An arginine projecting from a helix, with other basic side chains clustered around it, marked the binding site on the target, a putative bacterial pterin-4-alpha-carbinolamine dehydratase. The binder was a nanobody (VHH), numbered here sequentially along its chain. All structures and effects on binding were computed, not measured.

Target sequence: MSKLSESEVAELLTALTDWELDPESGAIVRHLEFPTFADAIQFVNRVAQDADDHDHHPDIDIRYRRLKVALISHDVGGLTKRDSRMARLIDEQVRRSGM

Starting nanobody: QVQLQESGGGLVQAGGSLRLSCAASGSTSSVGDMGWYRQAPGKEREQVAGINLDGRTKYADSVKGRFTISRDNDTVYLQMNSLKPEDTAVYYCAAEDLFSPSPSDDYAYWGQGTQVTVSS

Computed backbone of the complex, before any changes:
Amino acid sequence: MSKLSESEVAELLTALTDWELDPESGAIVRHLEFPTFADAIQFVNRVAQDADDHDHHPDIDIRYRRLKVALISHDVGGLTKRDSRMARLIDEQVRRSGM
Amino acid sequence: QVQLQESGGGLVQAGGSLRLSCAASGSTSSVGDMGWYRQAPGKEREQVAGINLDGRTKYADSVKGRFTISRDNDTVYLQMNSLKPEDTAVYYCAAEDLFSPSPSDDYAYWGQGTQVTVSS
């Protein structure tokens, strides 16, 4: 799987506007906050199913009802189209949560 | 925007072979999974083969063992061997839009199609 070029990363971030690039890690990151802890866990479970279905998993940090979701392809040391797809799927799960 | 352009169609005798190609151009960073579909006159369009970003493939039962899908980045190929008159159809290349928020695995990009005619 090819590492995205700088221009391809720019296109990704233009299309997926709720994600930001972490220049230190090279990951794309989305921060989320839910009304309750249970809502956050339910969201994580839905993302987990998508991740298993596509064999590509985000890094998820859970602090009570706040999430930090990070995507990077560790095998390549950068972003790939797998990250683009998972970011879109995560955005779809956010919409399903009423956010 | 992404444009898909098929090539390699034509007339071939039964038992022959053809190789279709499909090149993506434009904003190809949005191109995800790709596939080949076909539509014969009076029939519904059907998926012939699919290939995901990791190169894993799937095939319609009617073409298994005779057709091989492959990809090189955003160019997809269909090697069609042991062709039968029943394979006569317009063949379409299709691709996923990785940035689309709505479809559950529907392909968003479609080519214009290339005619394959298998004579007996």

That arginine, Arg85, shared its helix with Lys81, Arg82 and Arg88, while a second target helix contributed Glu8, Glu11, Leu12 and Ala15. Each mutant was built on and compared with the current lead, initially the starting nanobody. Substitutions always refer to the nanobody.

## Mutant 1

The substitution p.Thr28Gln replaced a CDR1 residue whose backbone hydrogen-bonded to target Lys81. The calculation rated the mutant about level with the current lead, which was retained. Gln28 made the same bond, as expected of a contact that did not use the side chain.

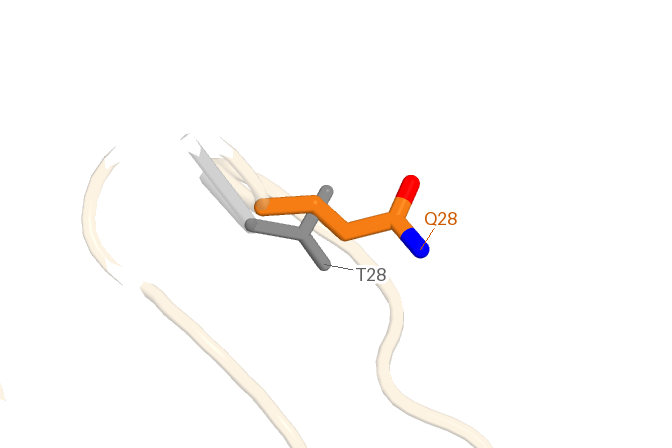
Close-up of p.Thr28Gln, with the old side chain gray and the new one orange; target residues, blue elsewhere, are too distant to be drawn. Throughout, dashed lines are the polar contacts of just the one model drawn; only those that persist from model to model count as bonds in the text.

## Mutant 2

In CDR1, p.Asp33Tyr removed a salt bridge to target Arg85. The mutant underperformed severely in silico, and no reliable binding mode emerged. Lost charge, the bulk of the ring, or both may have been responsible.

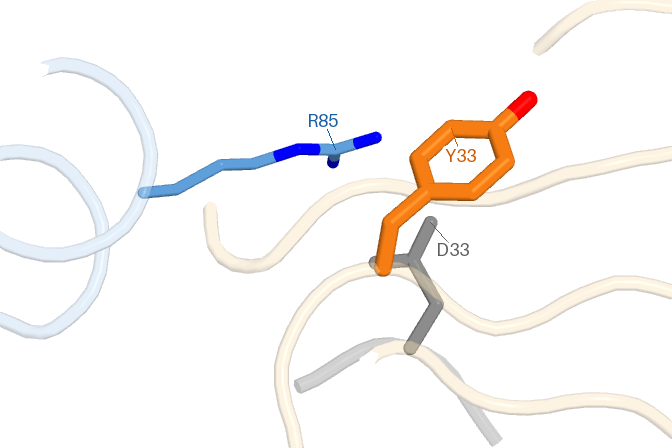
The p.Asp33Tyr substitution with target Arg85.

## Mutant 3

This mutant combined p.Ser29Gly (CDR1), p.Asn52Asp (CDR2) and p.Pro103Val (CDR3). Ser29 had rested against target Glu8 and hydrogen-bonded to Glu11, while the others had no stable contact. The calculation favored the combination, which became the current lead.

The Gly29 backbone bonded to Glu8, Val103 lay against target Arg88, and Asp52 remained unengaged. Nanobody Asp54 also gained a salt bridge to target Arg85 as nanobody Glu96 lost its own. A closer CDR1 fit and added CDR3 packing may have helped, but their effects could not be separated.

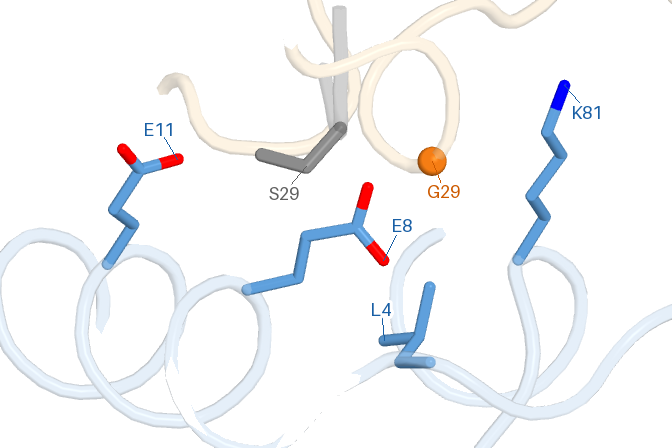
The p.Ser29Gly substitution among target Leu4, Glu8, Glu11 and Lys81.

## Mutant 4

The CDR3 substitutions p.Ser100Asn and p.Ser102Ala replaced serines whose backbones bonded to target Arg88. Together they underperformed in silico. Asn100 only grazed target Glu11 and Ala15, Ala102 made no lasting contact, and Val103 left Arg88. The loop had probably loosened around this arginine.

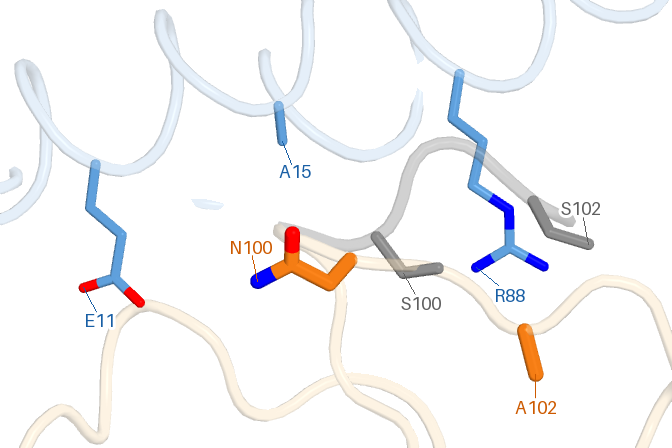
The p.Ser100Asn and p.Ser102Ala substitutions with target Glu11, Ala15 and Arg88.

## Mutant 5

Here p.Asp54Pro and p.Arg56Leu in CDR2 accompanied p.Leu98Ile in CDR3. Asp54 had paired with target Arg82 and Arg85, and Arg56 had bonded to the backbone of target Asp53. Leu98 had lain against target Lys81 and Arg85, its backbone bonded to Ser84.

The mutant was strongly disfavored by the calculation and could not be placed with confidence. Removing a carboxylate from between arginines was one plausible cause among several.

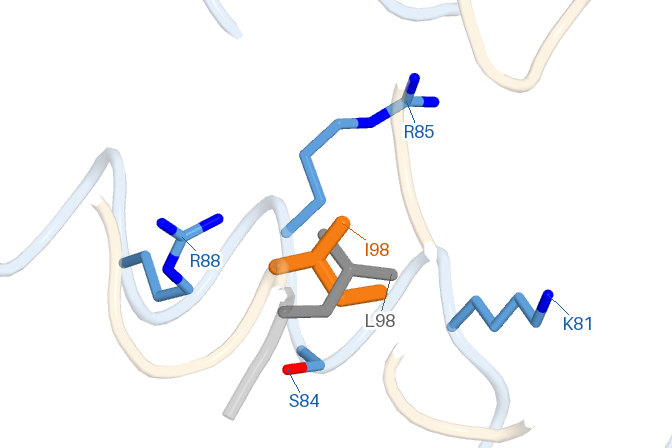
The p.Leu98Ile substitution, overlaid on the earlier pose, with target Lys81, Ser84, Arg85 and Arg88.

## Mutant 6

The next set comprised p.Val31Glu, p.Leu98Arg and p.Val103Ala. The backbone of Val31, in CDR1, had bonded to target Lys81, Leu98 had covered Lys81 and Arg85, and Val103 had leaned on Arg88. In silico the mutant underperformed by a wide margin, leaving its placement uncertain. Arginine at 98 would have faced like charges, although its effect was not isolated.

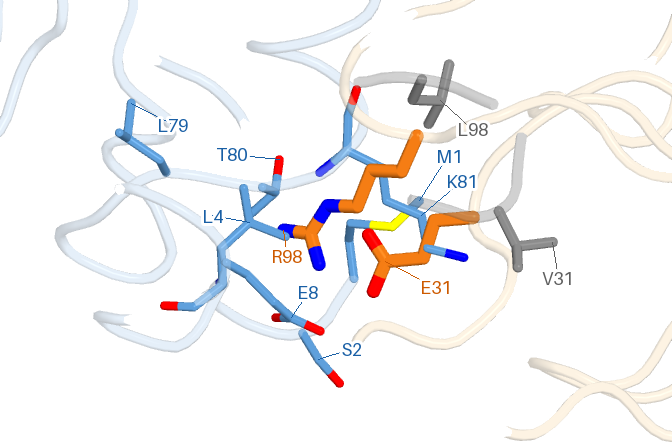
The p.Leu98Arg and p.Val31Glu substitutions, overlaid on the earlier pose, near target Met1, Leu4, Glu8 and Lys81.

## Mutant 7

With p.Val31Ala and p.Asp97Thr (CDR3), the changes fell on residues whose backbones bonded to target Lys81 and Arg88, respectively. The calculation disfavored the pair. Those bonds survived, so the contacts did not explain the decline, though less negative charge near a basic helix may have contributed.

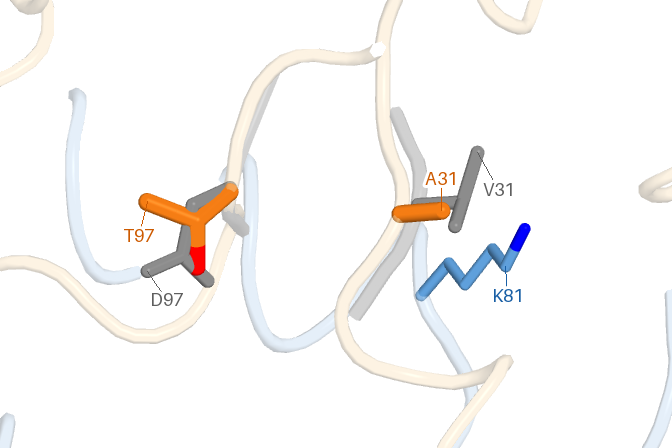
The p.Val31Ala and p.Asp97Thr substitutions with target Lys81.

## Mutant 8

The substitution p.Ser30Arg altered a CDR1 residue with no persistent target contact. The mutant outperformed the current lead in silico and replaced it. Arg30 formed a salt bridge with target Glu11, and nanobody Phe99 gained packing against target Ser84. The long, positive side chain apparently reached an acidic partner that serine could not.

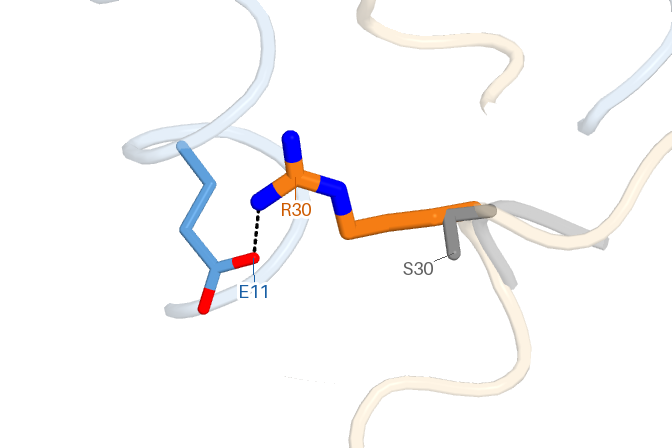
The p.Ser30Arg substitution with target Glu11.

## Mutant 9

This mutant carried p.Val31Thr, p.Leu53Ser and p.Val103Ala. Val31 had bonded to target Lys81 through its backbone, Leu53 in CDR2 had lain against Lys81 and Arg85, and Val103 had touched Arg88. The combination was heavily disfavored by the calculation.

Thr31 added a side-chain bond to Lys81 and Ala103 still reached Arg88, but Ser53 merely brushed the target. The salt bridges from nanobody Asp54 to Arg85 and from framework Asp74 to Lys81 disappeared. Lost nonpolar bulk at 53 was a likely contributor.

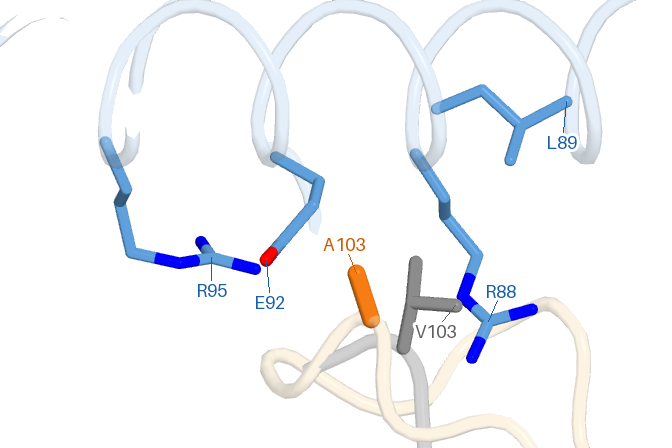
The p.Val103Ala substitution with target Arg88, Leu89, Glu92 and Arg95.

## Mutant 10

The pair p.Leu53Ile and p.Ser102Arg changed the leucine on target Lys81 and Arg85 and a serine whose backbone bonded to Arg88. Favored by the calculation, this mutant became the current lead.

Ile53 extended the packing to target Met1 and Arg82. Arg102 kept the backbone bond and lay along target Arg95. Arginines can stack despite their like charge, so added surface contact at either position may have accounted for the gain.

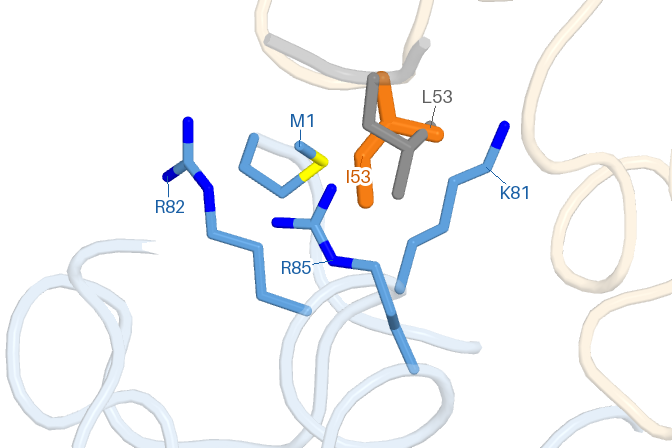
The p.Leu53Ile substitution among target Met1, Lys81, Arg82 and Arg85.

## Mutant 11

The substitution p.Asp54Asn neutralized the partner of target Arg82 and Arg85. Alongside it, p.Phe99Trp enlarged a CDR3 ring nestled among target Leu4, Glu8, Glu11, Leu12 and Ser84. The mutant markedly underperformed in silico.

Asn54 offered only hydrogen bonds, to Arg82 and the backbone of target His54, while Trp99 touched just Glu11 and Leu12. Weaker charge pairing and a poorly seated ring could each have contributed.

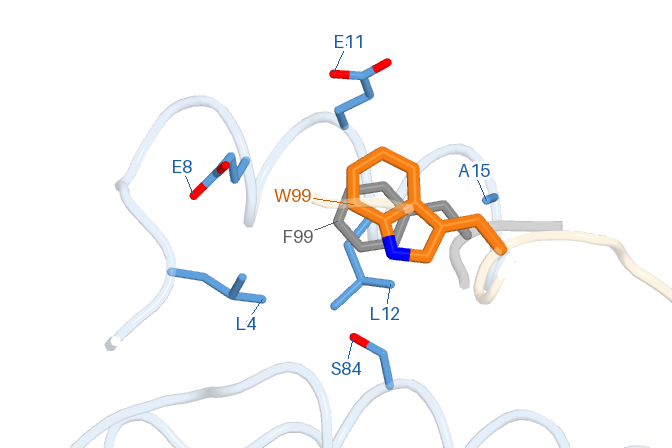
The p.Phe99Trp substitution with target Leu4, Glu8, Glu11, Leu12, Ala15 and Ser84.

## Mutant 12

Introduced alone, p.Gly29Arg replaced the glycine whose backbone bonded to target Glu8. The calculation strongly disfavored it. Arg29 formed a salt bridge with Glu8 and hydrogen bonds to target Ser2, Lys3 and Lys81. However, nanobody Thr28 lost Lys81, and nanobody Asp54 lost target Arg85. Accommodating the large side chain probably disturbed more valuable contacts.

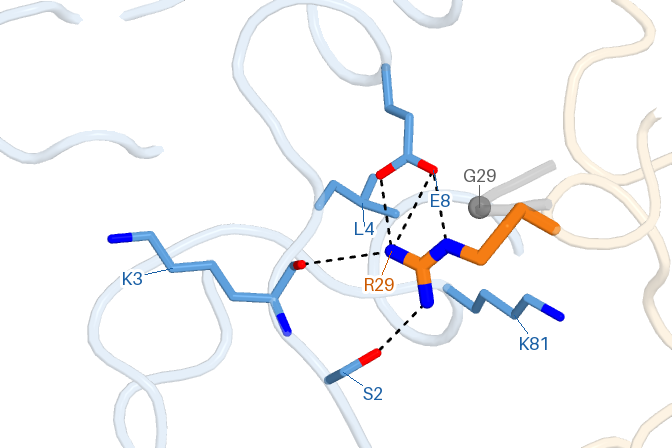
The p.Gly29Arg substitution with target Ser2, Lys3, Leu4, Glu8 and Lys81.

## Mutant 13

In p.Ser100Gln, a longer side chain replaced a serine whose backbone bonded to target Arg88. This mutant underperformed the current lead in silico. Gln100 kept the bond, but nanobody Arg102 lost its backbone bond to Arg88 and Val103 its packing there. As in the mutant bearing asparagine, a larger residue at 100 seemed to unsettle the adjoining loop.

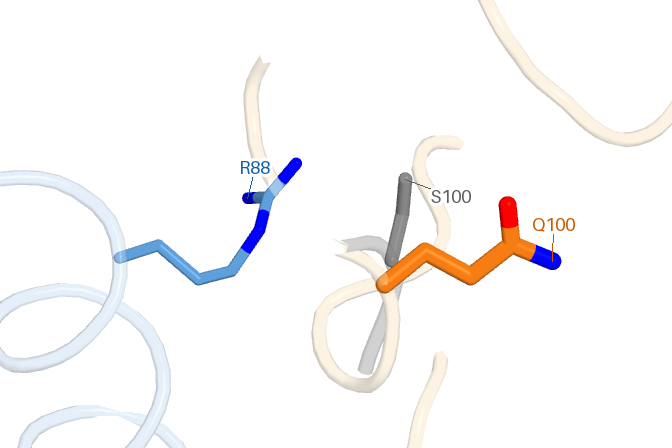
The p.Ser100Gln substitution with target Arg88.

## Mutant 14

Here p.Thr28Glu, p.Leu98Asp and p.Phe99Tyr were combined. Thr28 had bonded to target Lys81, Leu98 had covered Lys81 and Arg85, and Phe99 had sat between the helices. The mutant was sharply disfavored by the calculation.

The nanobody shifted position. Glu28 had no stable contact, Asp98 paired with target Arg85 and Arg88, and Tyr99 moved to Ala15 and Arg88. The new salt bridges apparently could not compensate for the disrupted fit.

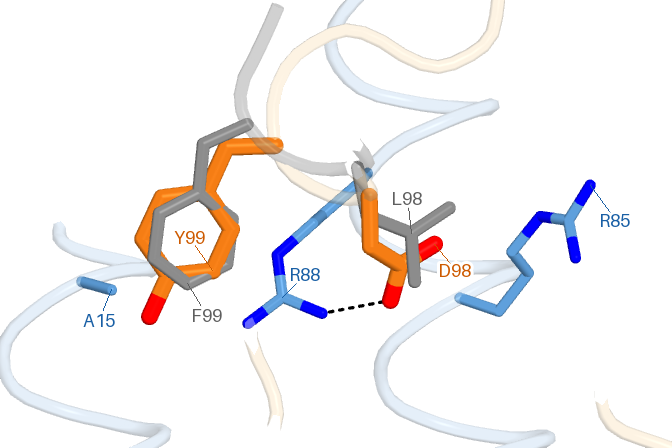
The p.Phe99Tyr and p.Leu98Asp substitutions with target Ala15, Arg85 and Arg88, the old binder overlaid on the new pose.

## Mutant 15

This set comprised p.Gly29Asp, p.Asp52Arg and p.Phe99Asp. Gly29 had bonded to target Glu8, Asp52 had skimmed Arg85, and Phe99 had lain against Leu4, Leu12 and their neighbors. The mutant underperformed drastically in silico, with no dependable model of the complex. Each substitution would have placed a charge near a like one, and the aromatic packing was also removed.

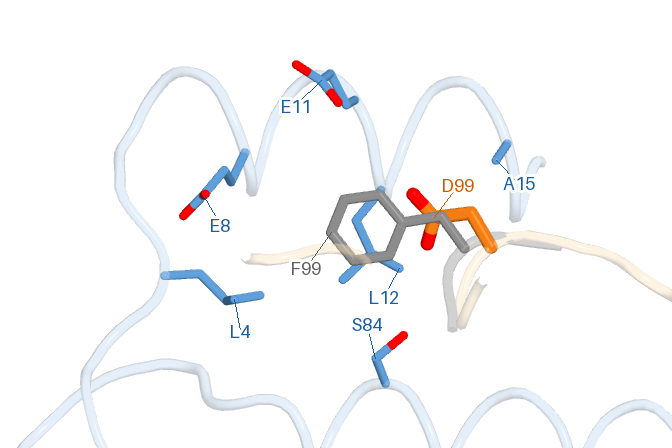
The p.Phe99Asp substitution, overlaid on the earlier pose, near target Leu4, Glu8, Glu11 and Leu12.

## Mutant 16

The substitutions p.Asp54Ala and p.Leu98Met replaced the carboxylate bridging target Arg82 and Arg85 and the leucine against Lys81 and Arg85. The calculation disfavored the mutant by a large margin.

Met98 reproduced the contacts of leucine, whereas Ala54 disengaged, pointing to the missing carboxylate as the likelier cause. Nanobody Asp33 and Glu96 paired with Arg85 instead, as in several other disfavored mutants, without rescuing the design.

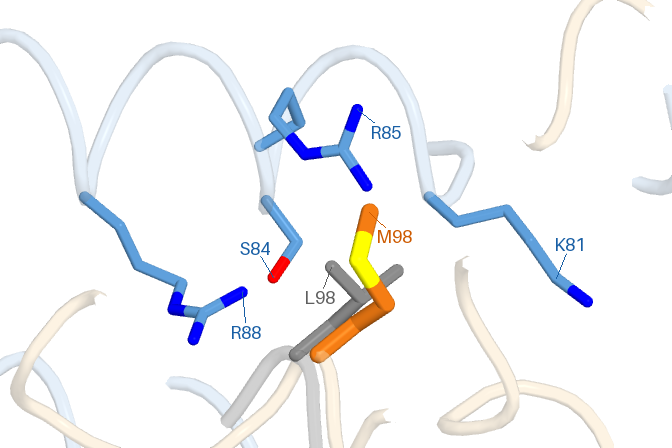
The p.Leu98Met substitution with target Lys81, Ser84, Arg85 and Arg88.

## Mutant 17

Together, p.Ile53Leu, p.Leu98Phe and p.Phe99Gln altered the nonpolar residues at 53 and 98, which covered target Lys81 and Arg85, and the ring beside target Leu12. In silico the mutant underperformed badly and found no convincing placement. Since leucine at 53 had been tolerated earlier, crowding at 98 or loss of the ring at 99 seemed more probable causes.

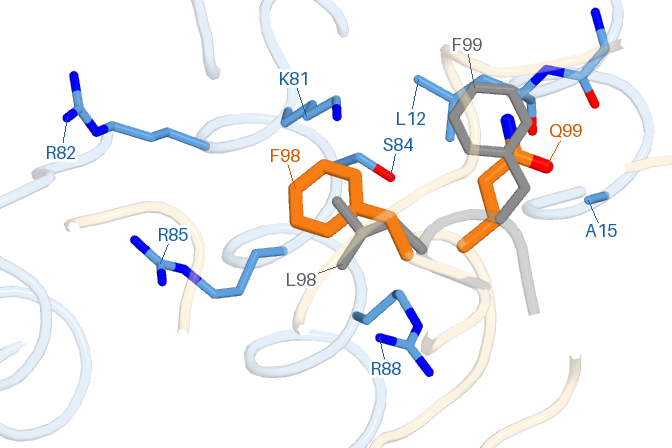
The p.Leu98Phe and p.Phe99Gln substitutions, overlaid on the earlier pose, near target Leu12, Lys81, Ser84 and Arg85.

## What the predictions favored

The best design was mutant 10, carrying p.Ser29Gly, p.Ser30Arg, p.Asn52Asp, p.Leu53Ile, p.Ser102Arg and p.Pro103Val. It far outperformed the starting nanobody in silico, and its interface was predicted with confidence.

Final nanobody: QVQLQESGGGLVQAGGSLRLSCAASGSTGRVGDMGWYRQAPGKEREQVAGIDIDGRTKYADSVKGRFTISRDNDTVYLQMNSLKPEDTAVYYCAAEDLFSPRVSDDYAYWGQGTQVTVSS

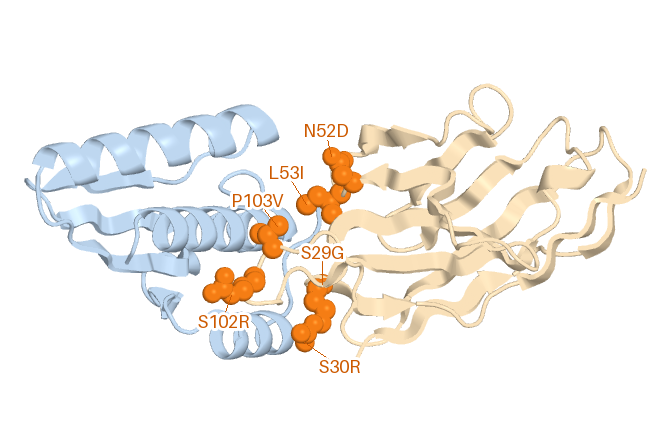
The final complex, with the target pale blue, the nanobody pale orange and side chains differing from the start as orange spheres.

On the target's basic helix, the predictions favored a carboxylate at nanobody position 54 for Arg82 and Arg85, with Asp74 and Glu96 pairing with Lys81 and Arg88. They also favored aliphatic residues at 53 and 98, against the stems of Lys81 and Arg85. Toward the acidic helix, the preferred nanobody residues were phenylalanine at 99, beside target Leu4 and Leu12, and arginine at 30, opposite Glu11. Every mutant altering 54, 98 or 99 was strongly disfavored, although none changed one of them alone.

Backbone bonds from CDR1 to target Lys81 and from CDR3 to Arg88 completed the modelled interface, with nanobody Arg102 and Val103 packing at its edge. The calculations favored small residues at 29 and 100, and argued against tyrosine at 33 and against new salt bridges gained at the expense of established packing and backbone bonds.